Redesigning an antibody Fv against a Hymenobacter DUF4783 protein

The target was a DUF4783 domain-containing protein from Hymenobacter.

Target sequence: MKNLLLLFVLLPSFGAWAQVPSKLEEEKAKQAVRADIEKRASARRMIYQPGEFQTSLYANTEQKADLAGSIVVVHSFQVKDSTDVRRPYQVSYLVTAAGQVYVQEVVTPRR

Starting antibody Fv, numbered sequentially along each chain: VH: EVQLVESGGGLVQPGGSLRLSCAASGFSYSEEQTHWVRQAPGKGLEWVGWIDPDDGGNDYADSVKGRFTISADTSKNTAYLQMNSLRAEDTAVYYCARGGVKSSYWGQGTLVTVSS VL: DIQMTQSPSSLSASVGDRVTITCRASQDSFKFLAWYQQKPGKAPKLLIYSVVFRASGVPSRFSGSGSGTDFTLTISSLQPEDFATYYCQQSDFGEITFGQGTKVEIK

Predicted complex (target, then binder):
Amino acid sequence: MKNLLLLFVLLPSFGAWAQVPSKLEEEKAKQAVRADIEKRASARRMIYQPGEFQTSLYANTEQKADLAGSIVVVHSFQVKDSTDVRRPYQVSYLVTAAGQVYVQEVVTPRR
Amino acid sequence: EVQLVESGGGLVQPGGSLRLSCAASGFSYSEEQTHWVRQAPGKGLEWVGWIDPDDGGNDYADSVKGRFTISADTSKNTAYLQMNSLRAEDTAVYYCARGGVKSSYWGQGTLVTVSS
Amino acid sequence: DIQMTQSPSSLSASVGDRVTITCRASQDSFKFLAWYQQKPGKAPKLLIYSVVFRASGVPSRFSGSGSGTDFTLTISSLQPEDFATYYCQQSDFGEITFGQGTKVEIK
Repeated sequence: MKNLLLLFVLLPSFGAWAQVPSKLEEEKAKQAVRADIEKRASARRMIYQPGEFQTSLYANTEQKADLAGSIVVVHSFQVKDSTDVRRPYQVSYLVTAAGQVYVQEVVTPRR
Repeated sequence: EVQLVESGGGLVQPGGSLRLSCAASGFSYSEEQTHWVRQAPGKGLEWVGWIDPDDGGNDYADSVKGRFTISADTSKNTAYLQMNSLRAEDTAVYYCARGGVKSSYWGQGTLVTVSS
Repeated sequence: DIQMTQSPSSLSASVGDRVTITCRASQDSFKFLAWYQQKPGKAPKLLIYSVVFRASGVPSRFSGSGSGTDFTLTISSLQPEDFATYYCQQSDFGEITFGQGTKVEIK
């Protein structure tokens, strides 16, 4: 996980106090992400296996009102299909204050 | 300024081989994968495959698996597409592409024509 | 593989019109959905990444929406430079699939 591991290290090292949500906000955001992935996995008859979470506040540099108070959740996980094939993911999510979950990634996909 | 330039396209007979190059310049370093995407004349975009510059990991579309190989030379900032056992349906403009923060970079493409 | 089906295949519109293009995935994805613009003889240009986010330099008249398997690109007020072919693209576990394209033509 070389590129995704580097992304994790880079994200938490910038302005840690400015990047940390409250514990309540953090747990709500993580749960929203789990629920989103569980729904997607169930729809494809796959098993979700969670790993590490990392959270931070979304900078909202474009000043979009509907994104105010959003939480960035970077999450490592696997899904397993009915043939026992495992697929690893490391995905950045944006969780809005309203609880909407968006997959937030760079332009080119990563495993 | 990031720039991608494909080269190596041309006319080739069915069953032949051809190697395309994707040279990157303009030192906006990216650890992003290099992708190859093709477009048959008058048709839509078709993803061909990718390579990760750090570990050499790659994957291919089913239509080209076993016939095409993607490689990279990081010292030359260049990716390659080796195409073997070419078929008429491989006729297309071949693009290389890399990602950046909130943007993507594409070359102008190189034409490969597979015809008798 | 996830198949992406765009609707419509083509449309005619006038400058100033609101244009809506839809994209349907055959299965839900664990990754992202993007939209590209392509003009004849040119490479594709990224418009929208991760369903809703505009790429750098993309005008605010372009917006994306959707979730699950249904996604929409909207151009709020069509401009002369917006006549092009538009593609949706999804990624899941190293595989990338494009929609077949939607051609937006002058009415």

All structures and changes in binding described here were predicted by computation, not measured.

The first step changed H:Ser104 to Arg and L:Gln27 to Glu (H: and L: mark the antibody's heavy and light chains, and target residues have no prefix). The variant ranked about level with the starting design. L:Glu27 formed a salt bridge with Arg44 where the glutamine had made a hydrogen bond, and the pose shifted, while neither residue at H:104 held a steady contact. The starting design remained the template, the best design so far and the basis for the next step.

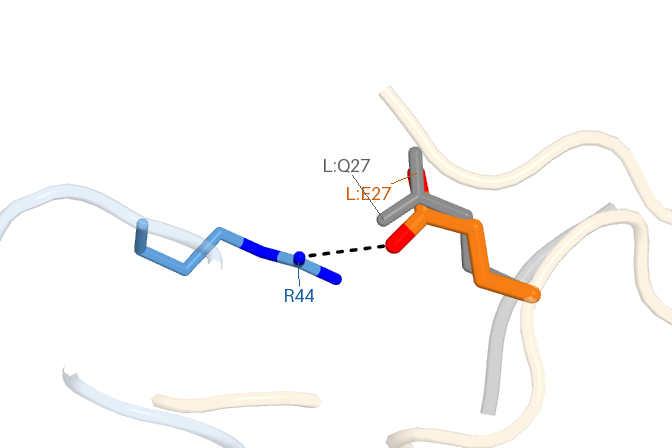
L:Gln27 to Glu beside Arg44, with the old binder laid onto the new pose, the old side chain in gray, the new one in orange and the target in blue. The close-ups each come from a single predicted structure, whose polar contacts are dashed; a bond that most other predictions lack is treated as absent in the text.

Step two took H:Lys102 to Arg and L:Ile96 to Leu, and the result was predicted to bind more weakly. Neither original residue had touched the target consistently, yet the variant could not be placed on it with confidence. The contacts did not explain why such conservative substitutions hurt.

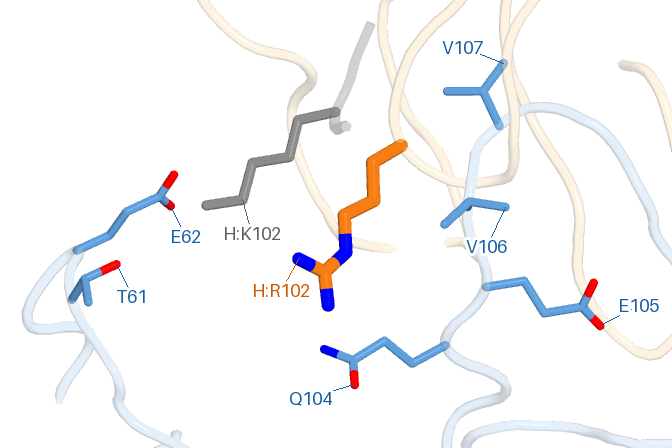
H:Lys102 to Arg, laid onto the template's pose near Glu62, Gln104 and Glu105.

Changing H:Glu31 to Tyr and H:Gly57 to Asp in step three gave a design that ranked lower. H:Glu31 had only grazed Arg110, and H:Gly57 had no regular partner. Removing an acid near an arginine may have cost some attraction, but there was no reliable pose in which to check.

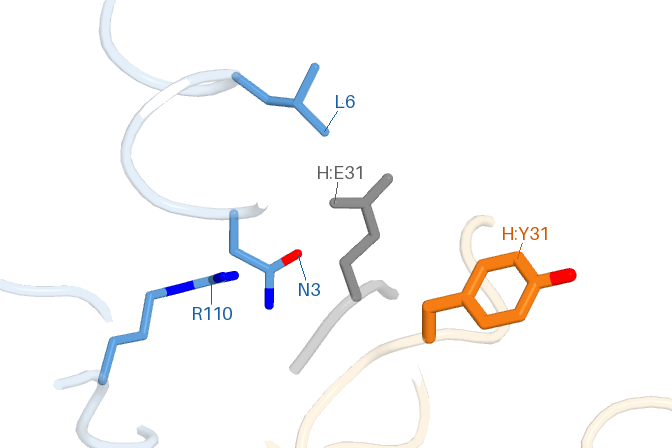
H:Glu31 to Tyr on the template's pose, with Asn3, Leu6 and Arg110.

Step four changed H:Gly57 to Tyr and L:Lys31 to Phe. This variant was predicted to bind more tightly and became the template. In a shifted pose, H:Tyr57 hydrogen-bonded to Arg87, where the glycine had offered no lasting contact. L:Lys31 had merely brushed Val103, whereas the phenylalanine lay against Phe77 and Tyr89 on the target's strands. An aromatic ring probably suited that aromatic surface better than a flexible, charged side chain, although either substitution could have supplied the gain.

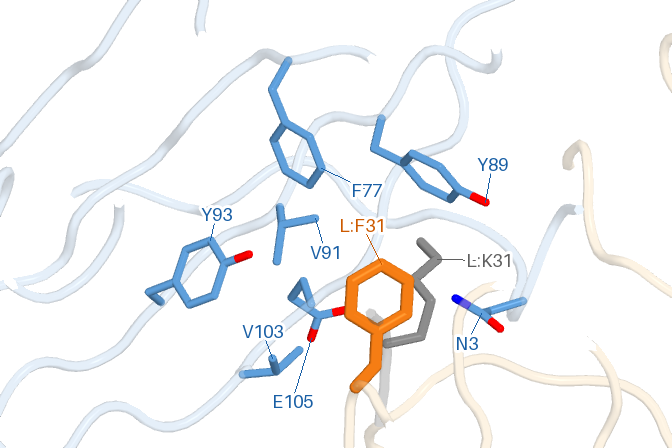
L:Lys31 to Phe among Phe77, Tyr89, Val91 and Val103.

In step five, H:Asp52 to Glu and L:Ser91 to Pro proved inferior by the score. H:Asp52 had lightly touched Thr108, L:Ser91 had no steady contact, and the variant's placement was uncertain. Proline restricts the backbone and may have distorted the light chain's third binding loop, which carried L:Asp92 and L:Phe93.

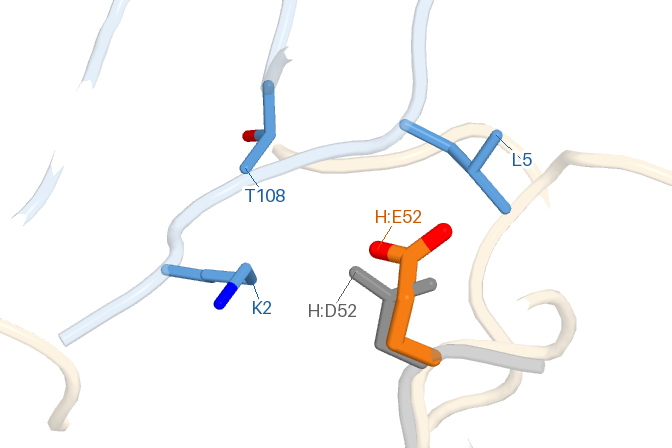
H:Asp52 to Glu on the template's pose, near Lys2, Leu5 and Thr108.

Step six paired H:Trp50 to Gln with L:Arg54 to Ala and ranked lower. The alanine removed a positive charge close to Lys64 and just reached Glu62. As the pose moved, H:Asp52 gained a salt bridge to Arg110, L:Phe53 traded Tyr102 for Gln104, and H:Val101 lost Gln104. Any relief of charge repulsion was apparently outweighed. H:Trp50 had no consistent target contact, but it may have supported the surrounding loops.

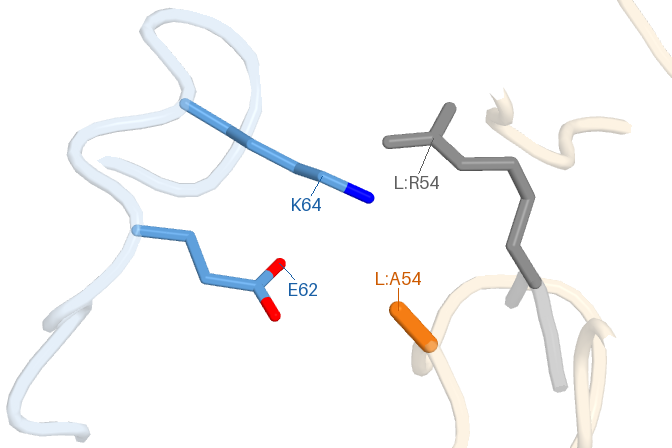
L:Arg54 to Ala with Glu62 and Lys64.

Step seven combined H:Asp52 to Arg, L:Phe30 to Ser and L:Phe31 to Leu, and predicted binding was far weaker. No dependable pose emerged. In the template, L:Phe30 had made a backbone hydrogen bond to Arg40, and L:Phe31 had rested on Phe77 and Tyr89. Stripping both rings from this loop was a plausible cause, though the charge reversal near Thr108 could also have contributed.

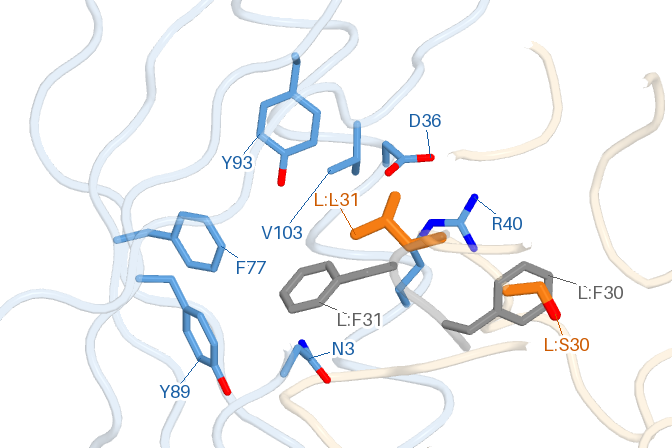
L:Phe31 to Leu and L:Phe30 to Ser on the template's pose, with Arg40, Phe77 and Tyr89.

With L:Ser29 to Thr and L:Phe93 to Tyr, step eight was inferior by the score. L:Phe93 had nestled among Arg40, Ala41, Met46, Val79 and Tyr89, but in the altered pose the tyrosine only skimmed Arg44 and Arg87. Its added hydroxyl may have been hard to accommodate in that largely nonpolar site. L:Thr29 also touched Arg44 more lightly than the serine had, and H:Val101 and L:Phe53 came away from Gln104 and Tyr102, respectively.

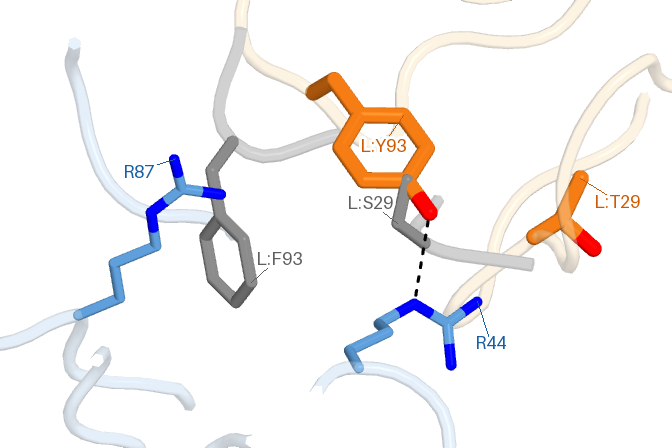
L:Phe93 to Tyr and L:Ser29 to Thr near Arg44 and Arg87, with the old binder laid onto the new pose.

Step nine changed H:Gln33 to Ile and L:Ser29 to Ile, and the design ranked far lower. L:Ser29 had leaned on Arg44, while H:Gln33 had no stable contact. Without a trustworthy model of the new complex, the contacts could not account for the drop.

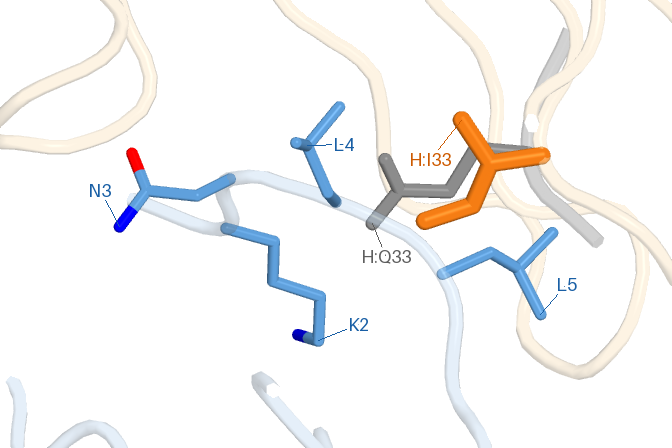
H:Gln33 to Ile on the template's pose, beside target residues Lys2 through Leu5.

Step ten took H:Gln33 to Ile together with L:Phe53 to Asn. It was predicted to bind far more weakly, and its pose was unresolved. L:Phe53 had covered Leu94 and Tyr102, a hydrophobic patch that a small amide would probably cover poorly. Sharing H:Gln33 to Ile with step nine also cast suspicion on that substitution, without isolating it.

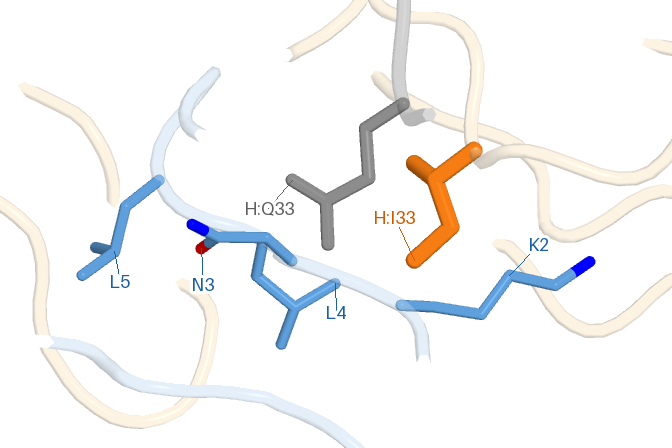
H:Gln33 to Ile with Lys2, Asn3, Leu4 and Leu5.

In step eleven, H:Val101 to Tyr and L:Val52 to Leu left predicted binding about the same, so the template stayed. H:Val101 had lain along Gln104, Glu105 and Val106, while the tyrosine only grazed Glu105 in a shifted pose. L:Leu52 kept the valine's contact with Tyr102. Why the lost packing cost so little was unclear.

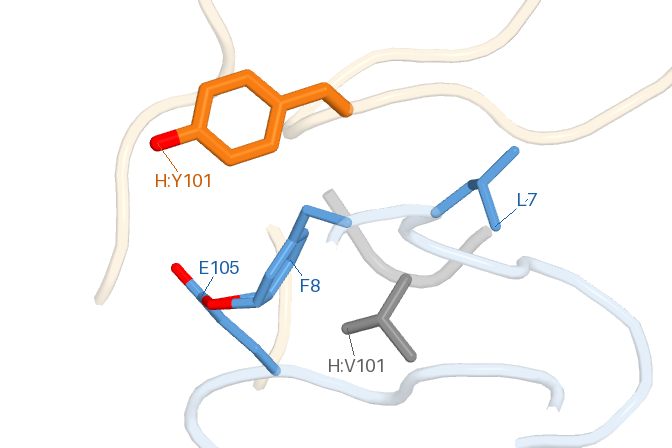
H:Val101 to Tyr near Leu7, Phe8 and Glu105, with the old binder laid onto the new pose.

Step twelve, L:Ser29 to Ile with L:Val52 to Ser, was far inferior by the score and yielded no convincing pose. The original residues had sat against Arg44 and Tyr102, respectively. Since leucine had been tolerated at L:52, serine may have been too small and polar for the tyrosine ring, though its effect could not be separated from the isoleucine's.

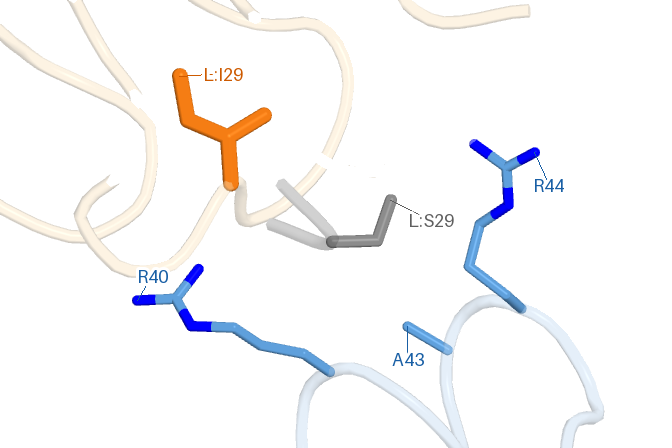
L:Ser29 to Ile on the template's pose, with Arg40, Ala43 and Arg44.

Step thirteen changed H:Glu31 to Asn and H:Gly99 to Val. The variant ranked far higher and became the template. Neither position contacted the target steadily before or after, so the benefit seemed indirect. The pose shifted, bringing H:Val101 against Val103, H:Lys102 against Gln104 and L:Phe30 against Arg44, while L:Asp28 lost a salt bridge to Lys39. Valine allows fewer backbone conformations than glycine and may have steadied the heavy chain's third binding loop, but the asparagine could also have mattered.

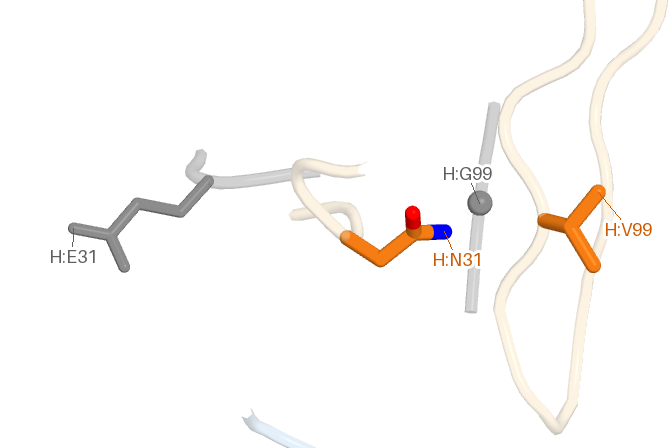
H:Glu31 to Asn and H:Gly99 to Val, with the old binder laid onto the new pose and no target residue close enough to draw.

Step fourteen introduced L:Ser29 to Trp and L:Phe31 to Trp, and the design was predicted to bind far more weakly. L:Trp29 lay against Ala43 and Arg44, with a backbone hydrogen bond to Arg44 in place of the serine's to Arg40. L:Trp31 met Phe77 instead of the phenylalanine's partners Tyr89, Val91 and Val106. Salt bridges formed to Lys39 and Glu105, but the heavy chain's packing on Val103 and Gln104 was lost. The bulkier rings may have pushed the antibody out of its better fit.

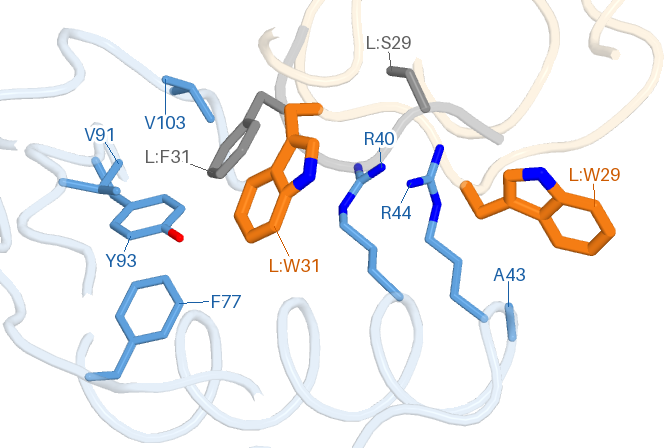
L:Phe31 to Trp and L:Ser29 to Trp, with Arg40, Ala43, Arg44, Phe77 and Val91.

H:Val101 to Asn, L:Ser50 to Ile and L:Phe93 to Leu made up step fifteen, which ranked far lower. H:Val101 had run along the strand from Val103 to Val106, L:Ser50 had hydrogen-bonded to the backbone of Val103, and L:Phe93 had fitted among Arg44, Met46, Val79 and Tyr89. The variant could not be positioned reliably. Making the valine polar, removing the hydroxyl or losing the ring could each have been responsible.

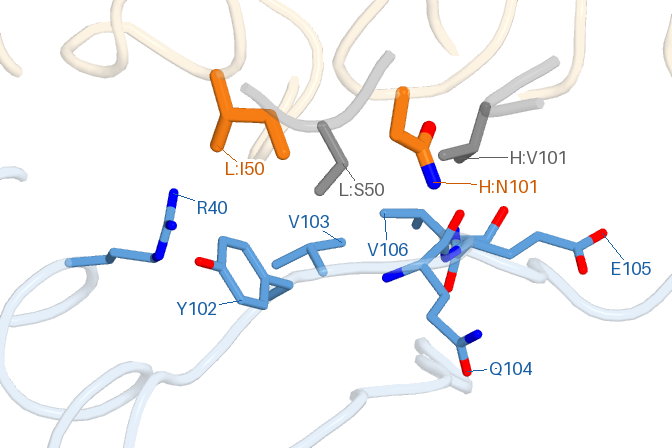
H:Val101 to Asn and L:Ser50 to Ile, with Arg40 and target residues Tyr102 through Val106.

Step sixteen changed L:Phe30 to Asn, L:Val51 to Ala and L:Phe53 to Asn, with a far inferior result by the score. L:Phe30 had bridged the helix residues Arg40, Ala41 and Arg44 and the strand residues Phe77 and Val79. In a new pose, its replacement hydrogen-bonded to the backbone of the target's Val101. L:Asn53 gave up Leu67, Leu94 and Tyr102 for glancing contacts with Val103 and Gln104. L:Ala51 reached Tyr102 and H:Tyr57 found Asp81 and Val85, but these gains apparently could not replace the lost aromatic packing.

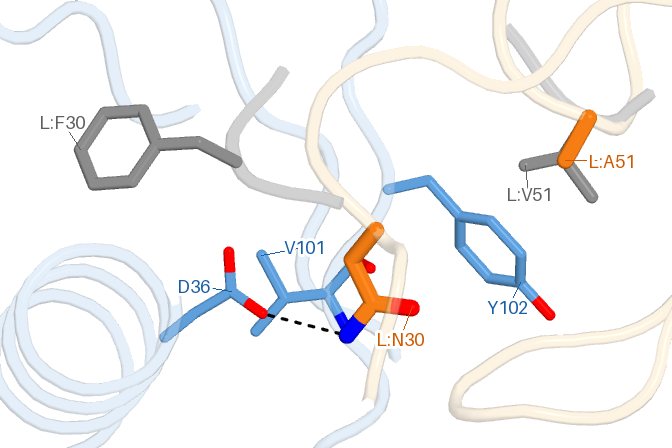
L:Phe30 to Asn and L:Val51 to Ala near the target's Asp36, Val101 and Tyr102, with the old binder laid onto the new pose.

In step seventeen, L:Phe30 to Ile and L:Arg54 to Ser made predicted binding far weaker. L:Ile30 made a backbone hydrogen bond to Arg40 but did not reproduce the ring's packing, suggesting that hydrophobicity alone was not enough there. L:Ser54 removed the like charge near Lys64 and found no steady partner. The pose moved, and H:Val101 and H:Lys102 left Gln104 as salt bridges formed to Lys39 and Glu105.

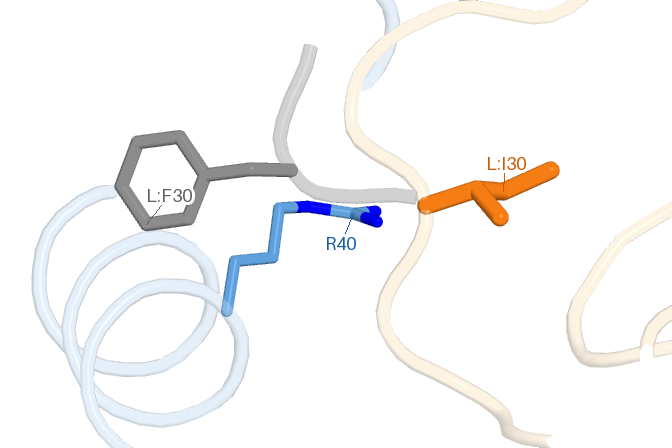
L:Phe30 to Ile beside Arg40, with the old binder laid onto the new pose.

Step eighteen combined H:Asp55 to Glu, L:Ser29 to Ile and L:Phe32 to Thr. It was superior by the score and became the template. H:Asp55 had lacked a steady contact, whereas the glutamate, one carbon longer, lay against Arg110 and formed a salt bridge with it. L:Thr32 settled against Val103, which the phenylalanine had no longer been holding. L:Ile29 kept the backbone hydrogen bond to Arg40, so the drops in steps nine and twelve probably reflected its partner substitutions or the earlier template. Nearby, L:Gln27 gained a hydrogen bond to Arg44 as L:Phe30 left that residue, and L:Asp28 met Ala43. No single substitution could be credited.

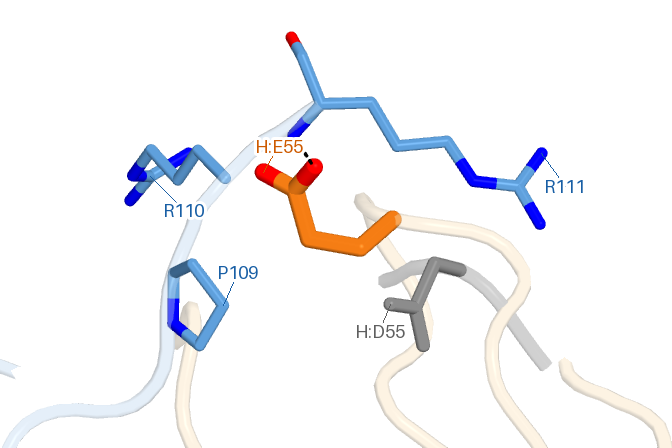
H:Asp55 to Glu with Pro109, Arg110 and Arg111.

That design was the best overall. It carried the substitutions from steps four, thirteen and eighteen, had a confidently modelled interface, and was predicted to bind far more tightly than the starting antibody.

Final sequence: VH: EVQLVESGGGLVQPGGSLRLSCAASGFSYSNEQTHWVRQAPGKGLEWVGWIDPDEGYNDYADSVKGRFTISADTSKNTAYLQMNSLRAEDTAVYYCARVGVKSSYWGQGTLVTVSS VL: DIQMTQSPSSLSASVGDRVTITCRASQDIFFTLAWYQQKPGKAPKLLIYSVVFRASGVPSRFSGSGSGTDFTLTISSLQPEDFATYYCQQSDFGEITFGQGTKVEIK

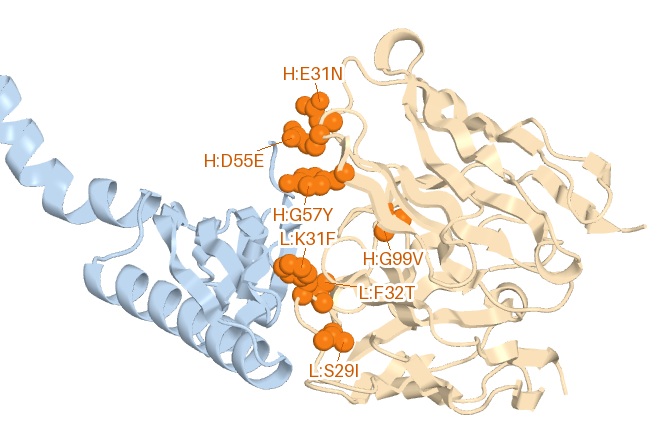
The final complex, with the target in pale blue, the binder in pale orange and the side chains that differ from the start as orange spheres.

Above all, the predictions favored light-chain phenylalanines on the target's nonpolar surfaces. L:Phe30 spanned Arg40, Ala41, Phe77 and Val79, and L:Phe31 met Tyr89 and Val106. L:Phe93 sat among Met46, Val79, Arg87 and Tyr89, while L:Phe53 covered Leu67, Leu94 and Tyr102. Along the strand from Tyr102 to Glu105, the favored side chains were mostly compact: L:Val52, L:Thr32 and H:Val101 for packing, and L:Ser50 for a hydrogen bond to the backbone.

Around this core, the predictions favored acids and amides facing the target's arginines. L:Asp92 and L:Gln27 engaged Arg44, and H:Asp54, H:Glu55 and H:Asn31 engaged Arg110, with the ring of H:Tyr57 against Arg111. H:Val99 may have helped by shaping its loop.

The predictions disfavored every variant that replaced one of the core phenylalanines, whether with a polar, aliphatic or larger aromatic residue, although each came with other substitutions. Variants that changed H:Gln33, H:Trp50 or L:Ser91, which lacked steady target contacts, also ranked lower. New salt bridges and relief of charge repulsion did not rescue designs that gave up packing on the target's strands.